# Shaping a minibinder against a Flavobacteriaceae lipocalin-like protein

The target, a lipocalin-like domain-containing protein from Flavobacteriaceae: MKKLLLLLLTTFSLSCCNKDDDNPQTLPPATQTGAGTFACYVNGKPFIDNSGGFFNCFYQLVDGEYYFSIGGNDEDILPQNIYIQTQKRTISEGETLIFNEIADGNANAGAGFTLSITENYQSYTNTIYSGQLIITKLDFADNIVSGTFSFDILHPVTGEIIQIRDGRFDTIFTQ

The starting design, a 64-residue minibinder: LPEEVKINSQQEFRVDGRRLIFFNVTVKDEDGKEERYNFYIIVDRDATDEEVYEALLEELKEIR

Predicted starting complex, target first:
Amino acid sequence: MKKLLLLLLTTFSLSCCNKDDDNPQTLPPATQTGAGTFACYVNGKPFIDNSGGFFNCFYQLVDGEYYFSIGGNDEDILPQNIYIQTQKRTISEGETLIFNEIADGNANAGAGFTLSITENYQSYTNTIYSGQLIITKLDFADNIVSGTFSFDILHPVTGEIIQIRDGRFDTIFTQ
Amino acid sequence: LPEEVKINSQQEFRVDGRRLIFFNVTVKDEDGKEERYNFYIIVDRDATDEEVYEALLEELKEIR
């Protein structure tokens, strides 16, 4: 009797775990190895870079100031391009940066997107629609940068709030 | 075959009234071999698309 009851419970558990057949596409893991990943959820839908990690990820000194950028491109979802930037400031491993407006002369972090390659509508974070970046690894020996992010942003055409959640990147940067 | 330059991505900052533009490009040589490059240029705020592309090609020549 005990073994039969355990078997039935095991069978129900296996049936309840059949989610892989119906499971939506999941995000690549938040690694710190330079895996060439950029991914997040856009209003609950997966956004996964399909350029093969070939975006121009950089952290460079230009005319005495530091500039950082990482972005992803997913042709199967709108917005098709999502990116994160810092201008005129350093970044450090373990740092949390609050997203704001990127404008000429300011030393800020910001995030944005371009809606599609054919409809070049853009939107950017600001003081109202914001979020954060966490730099989880910054390794100059192997040129690895990794981070997590989330933010709110306006859709550039409809004005609806787009929620970017569970963002992660892990890639090689140009120094 | 002539060399072909494909811009895979670009990212721009406004810096003291100028444009700092970071590029990722693929160059396909006359033999069909492909190489990829990451670099930046700085151009005037009023630079035309042709002037930007000419600056891109000049920088690409210097780093190759």

The site spans target strands bearing hydrophobic F58, V62 and Y67 alongside polar S69, Q85 and Q87. Target loops add F54, N56 and the acidic D63 and D104. All the complexes described here are predicted, and effects on binding come from scoring their interfaces, with nothing measured.

Each candidate modifies the working design, the best one so far. Residues belong to the binder unless identified as the target's.

## R18→S/F22→Y

This pair of strand 3 changes brings a large predicted loss. R18 has no stable partner, whereas F22 rests against target F58, Q60 and Y67, where an added hydroxyl may be hard to bury. The candidate cannot be placed reliably, so this reading is tentative.

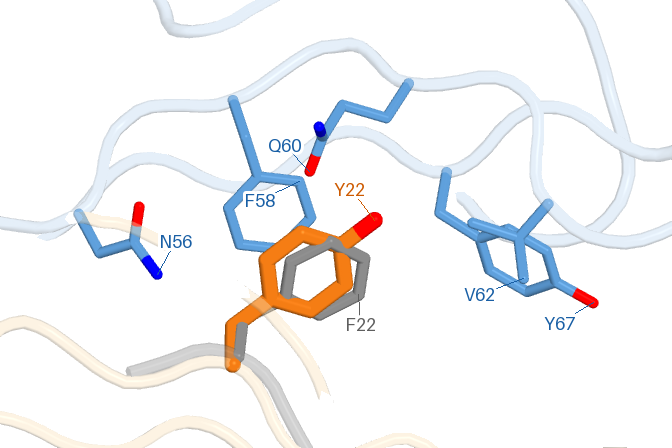
F22→Y overlaid on the earlier pose near target F58, Q60 and Y67, with the old side chain gray, the new one orange and target residues blue. Throughout, dashed lines are the polar contacts of just the one model drawn; the discussion ignores those that don't recur across predictions.

## F22→V/F23→Y

This candidate is predicted to bind far worse. V22 still meets target F58 but no longer reaches Q60 or Y67, while position 23 only grazes target N56 either way. Losing the broad ring at 22 is the likelier cause.

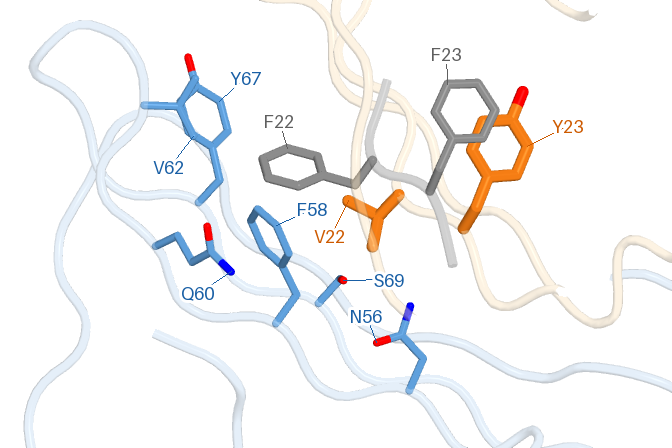
F22→V/F23→Y beside target N56, F58, Q60 and Y67.

## S9→D/G17→A/L20→V/R36→E

These changes underperform badly in silico. They alter G17, whose backbone bonds to target D104, L20, which covers target V62 and Y67, and R36, which leans on target F54. They also add negative charge, but without a trustworthy pose the cause stays open.

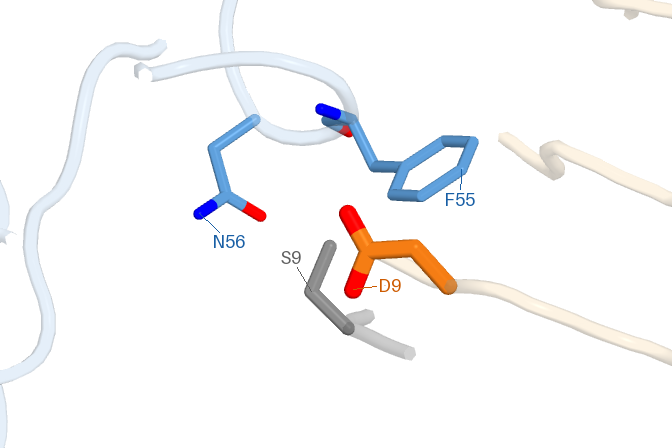
S9→D near target F55 and N56.

## S9→N/Q11→H/E12→I/F23→Q

This candidate comes out ahead in the prediction and becomes the working design. On strand 2, Q11 lies against target F58, whereas H11 fits against target N56, S69 and I70 and hydrogen-bonds to S69. I12 gains a backbone hydrogen bond to target Q85, while N9 and Q23 make only glancing contact. A compact polar ring plausibly suits this partly polar patch, though the changes share the credit.

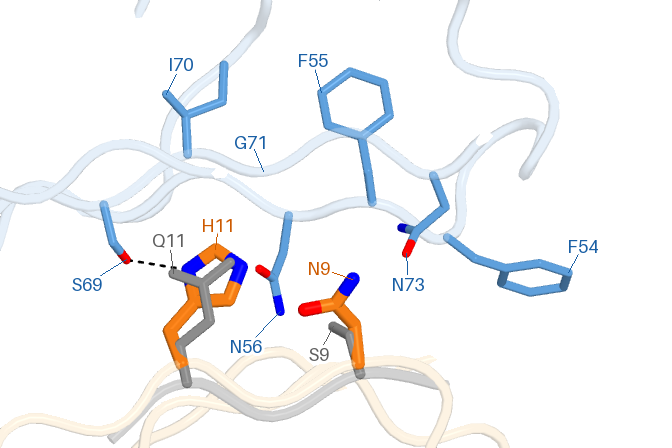
Q11→H and S9→N among target F54, N56, S69 and I70.

## N9→L/Q23→D

The result is expected to be a much weaker binder. Both original residues only brush the target, near its N56, and the new pose is too uncertain for contacts to explain the loss.

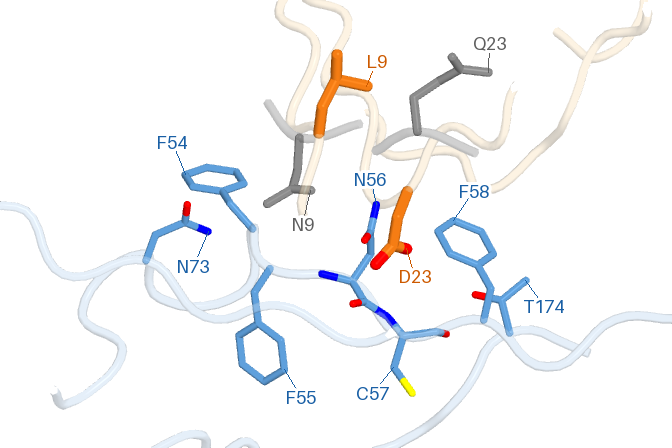
N9→L/Q23→D overlaid on the earlier pose near target F54, N56 and F58.

## H11→Q/I12→E

Restoring these starting residues gives a predicted loss. E12 keeps the backbone bond to target Q85, but Q11 loses the hydrogen bond to target S69 and the contact with target I70. This suggests that histidine is the more useful of the pair.

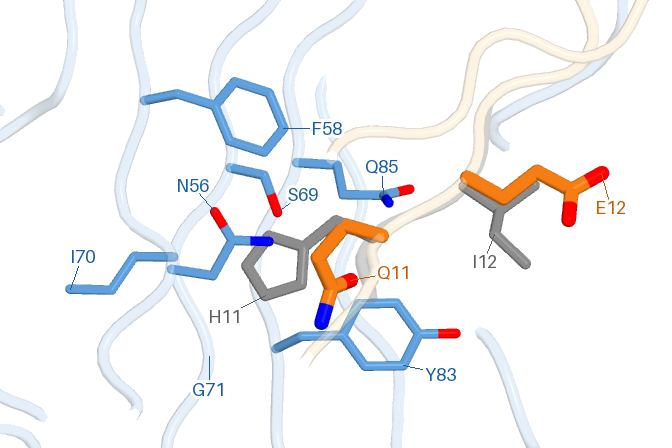
H11→Q/I12→E with target F58, S69, I70 and Q85.

## H11→L/R14→K/L20→I/F39→L

This set underperforms in silico. I20 keeps the partners of L20, and positions 14 and 39 stay peripheral. L11 touches target S69 and Y83, but its side chain cannot hydrogen-bond, a likely cost.

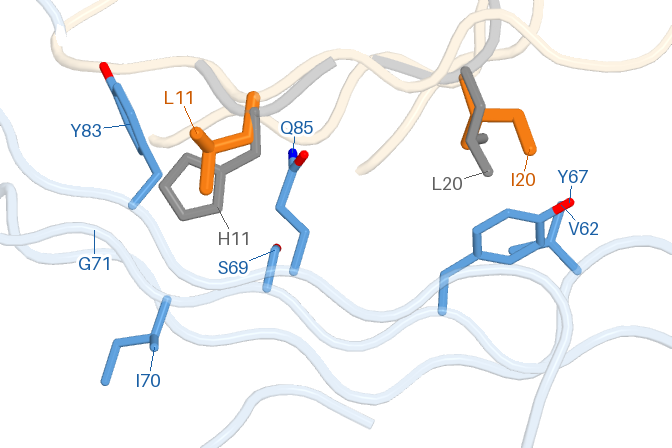
H11→L and L20→I with target V62, Y67, S69 and Y83.

## R14→Q/L56→I

The pair is predicted to bind better, and both changes are carried forward. Position 14 only skims target D104 before and after, and binder position 56, in the helix, has no lasting target contact. Elsewhere, G17 regains its backbone bond to target D104 and N24 meets target F54, so the benefit may be indirect.

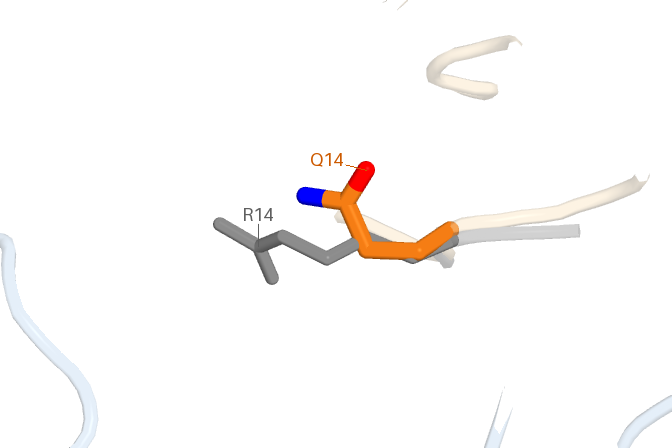
R14→Q, with no target residue near enough to draw.

## N8→L/L20→M

The prediction is essentially unchanged, and the working design stays. L8 inherits the contact with target F54, and M20 those with target V62 and Y67. The binder shifts, gaining backbone pairing between N9 and target F54 but losing salt bridges to target K88 and D63, effects that may cancel.

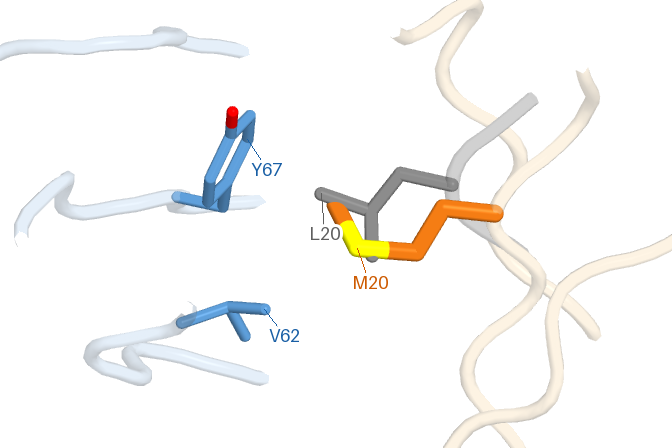
L20→M against target V62 and Y67.

## H11→Y/L20→V

This candidate comes out behind in the prediction. Y11 bonds to the target backbone at F55, N56 and G71 but gives up the hydrogen bond to target S69. The shorter V20 loses target Y67. The new bonds apparently do not repay these losses.

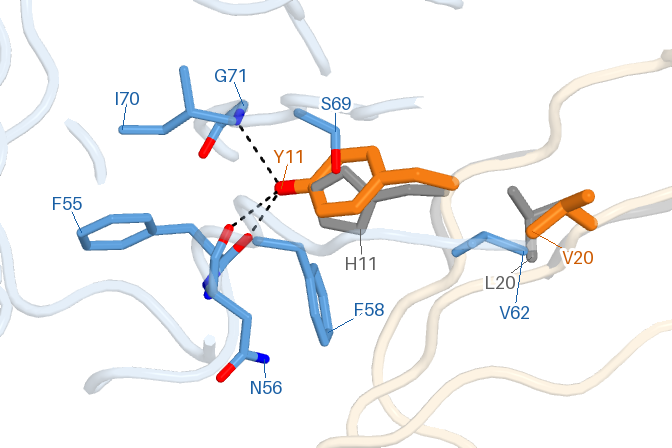
H11→Y/L20→V with target F55, N56, V62, S69 and G71.

## H11→V/F13→Y/D16→K/N24→Y

Together these produce a large predicted loss. Y13 adds hydrogen bonds to the target backbone at F68 and T86, but V11 forfeits those to target N56 and S69. Reversing the charge at loop position 16 also removes a salt bridge to target K88. Either loss could contribute.

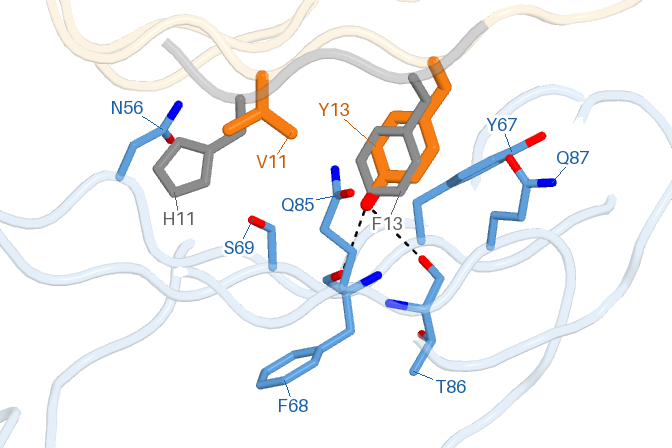
F13→Y and H11→V near target N56, F68, S69 and T86.

## Q23→I/R36→L

This candidate is expected to be a weaker binder. Position 23 remains marginal, while on strand 4, L36 keeps target F54 but loses target G53. Arginine's reach may matter at this loop.

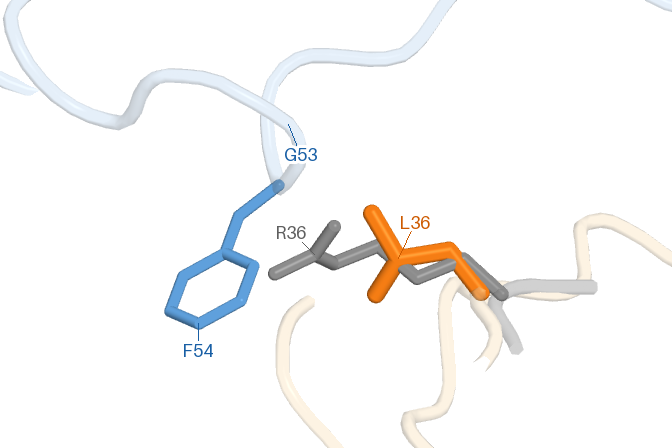
R36→L beside target G53 and F54.

## I12→N/D16→V/R36→T/N38→V

The combination falls far behind in the prediction. N12 preserves the backbone bond to target Q85, but V16 lets go of target K88 and D104, T36 of target G53 and F54, and V38 of target F58. These losses probably add up.

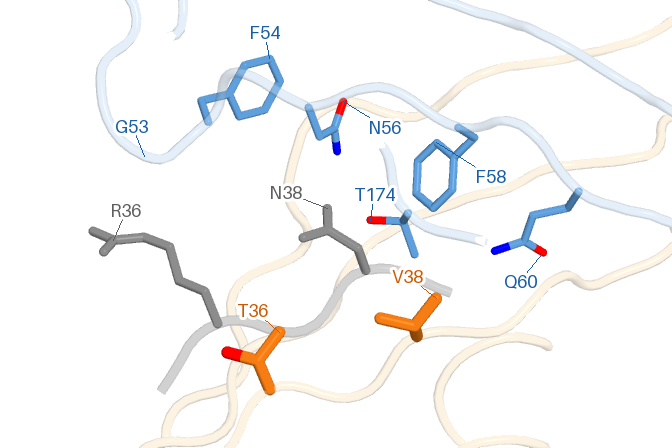
N38→V and R36→T with target G53, F54, F58 and T174.

## H11→M/F13→M/Q23→N/N24→H

This set is predicted to bind much worse. M11 retains packing but lacks histidine's hydrogen bonds, and M13 keeps target Y67 and Q85 while losing S69 and Q87. Flexible chains seem poor substitutes for these two rings, although neither change is isolated.

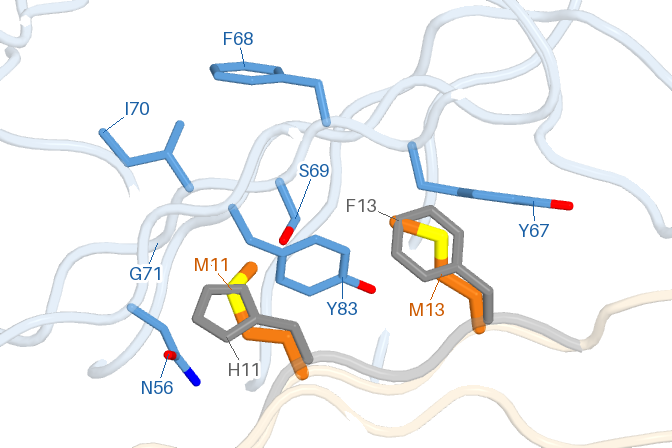
H11→M and F13→M among target N56, Y67, S69 and Y83.

## K6→M/H11→M/F13→Y/G17→Y

The outcome is a predicted loss. Position 6 stays off the interface, and Y13 again bonds to the target backbone while M11 drops histidine's polar links. Both D16 and position 17 lose their backbone bonds to target D104, perhaps because the loop depends on glycine's flexibility.

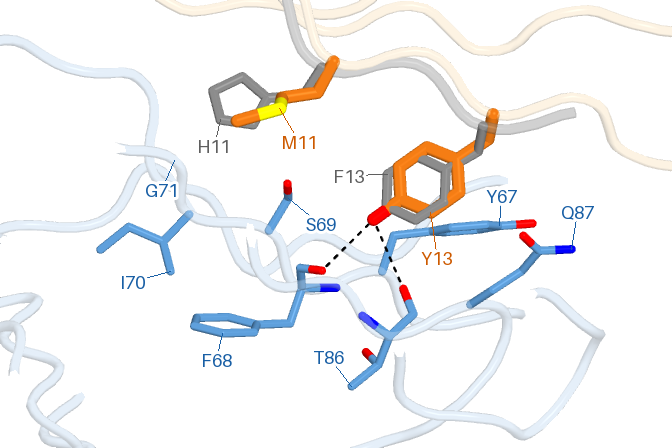
F13→Y and H11→M near target Y67, F68, S69 and T86.

## I12→R/R18→K

These changes underperform in silico. R12 loses the backbone bond to target Q85, and K18 fails to keep the salt bridge that R18 now makes with target D63. Lysine preserves the charge but may lack the reach.

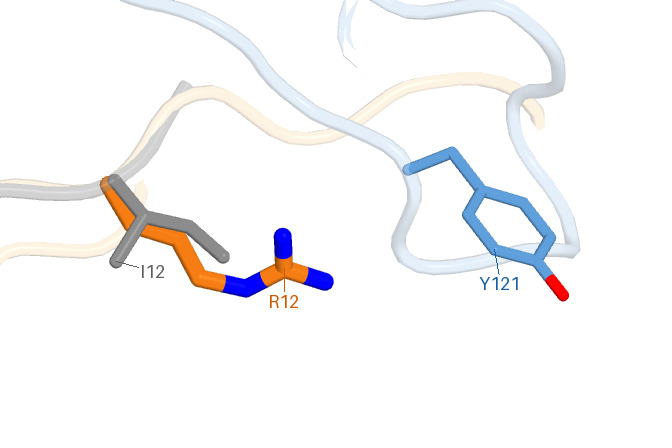
I12→R near target Y121.

## L20→W/F22→T

This candidate is expected to be a far weaker binder. W20 adds contact with target F58, but T22 scarcely meets that ring and abandons target Q60 and Y67. The binder shifts, and N8 and N9 lose links to target F54. Extra bulk at 20 apparently cannot replace the ring at 22.

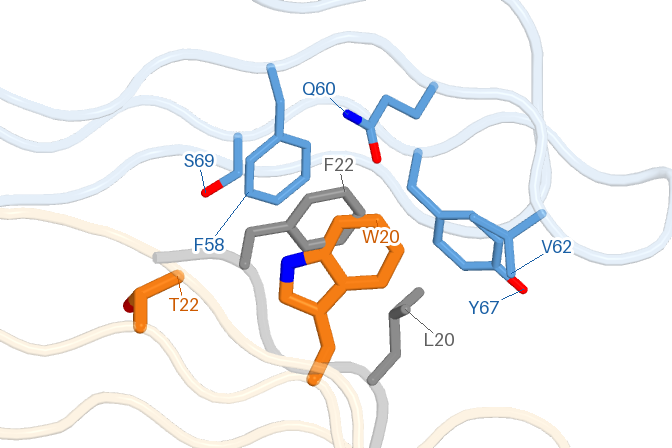
L20→W/F22→T against target F58, Q60, V62 and Y67.

## N24→S/I42→K

The pair outperforms the working design in silico and is kept. Where I42 merely skirts target V62 and D63, K42 forms a salt bridge with that aspartate. The smaller S24 trades target F54 for N56, and N9 pairs backbone to backbone with target F54, although D16 loses its bridge to target K88. Both charge pairing and a better fit at the loop may contribute.

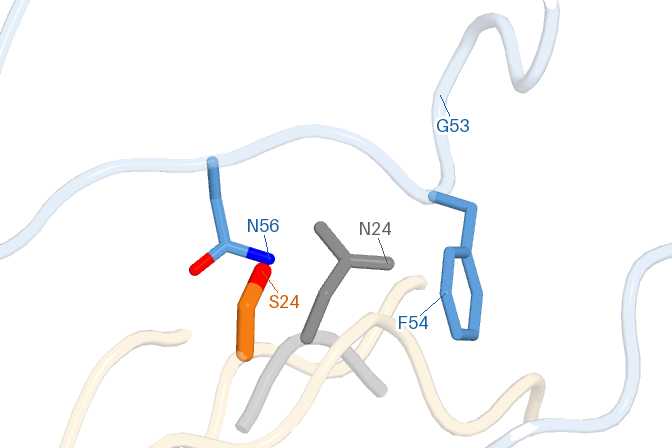
N24→S beside target G53, F54 and N56.

## The resulting design

The best design carries S9→N/Q11→H/E12→I/R14→Q/F23→Q/N24→S/I42→K/L56→I. It is predicted to bind far better than the start, with a confidently modelled interface.

Its sequence: LPEEVKINNQHIFQVDGRRLIFQSVTVKDEDGKEERYNFYIKVDRDATDEEVYEAILEELKEIR

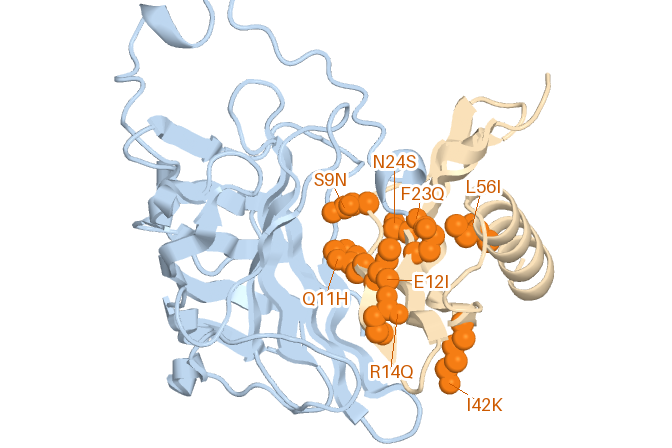
The final complex, with the target pale blue, the binder pale orange and side chains that differ from the start as orange spheres.

## What this target wants

The predictions favor a hydrophobic center in which F13, L20 and F22 gather around target Y67, with F22 also covering target F58. Beside it, they favor histidine at 11, which both packs and hydrogen-bonds to target N56 and S69. Since changes come in groups, each preference is an inference.

At the edges, the favored design has backbone bonds from N9, I12 and the D16–G17 loop to target F54, Q85 and D104, respectively. It places a small serine at 24, a long arginine at 36 by target G53, asparagine at 38 against target F58 and T174, and lysine at 42 opposite target D63.

The predictions argue against shrinking F22, shortening L20 to valine, or replacing H11, G17 or R36. Tyrosine at 11 or 13 adds hydrogen bonds yet appears only in candidates predicted to bind worse, so new contacts should be weighed against those lost alongside them.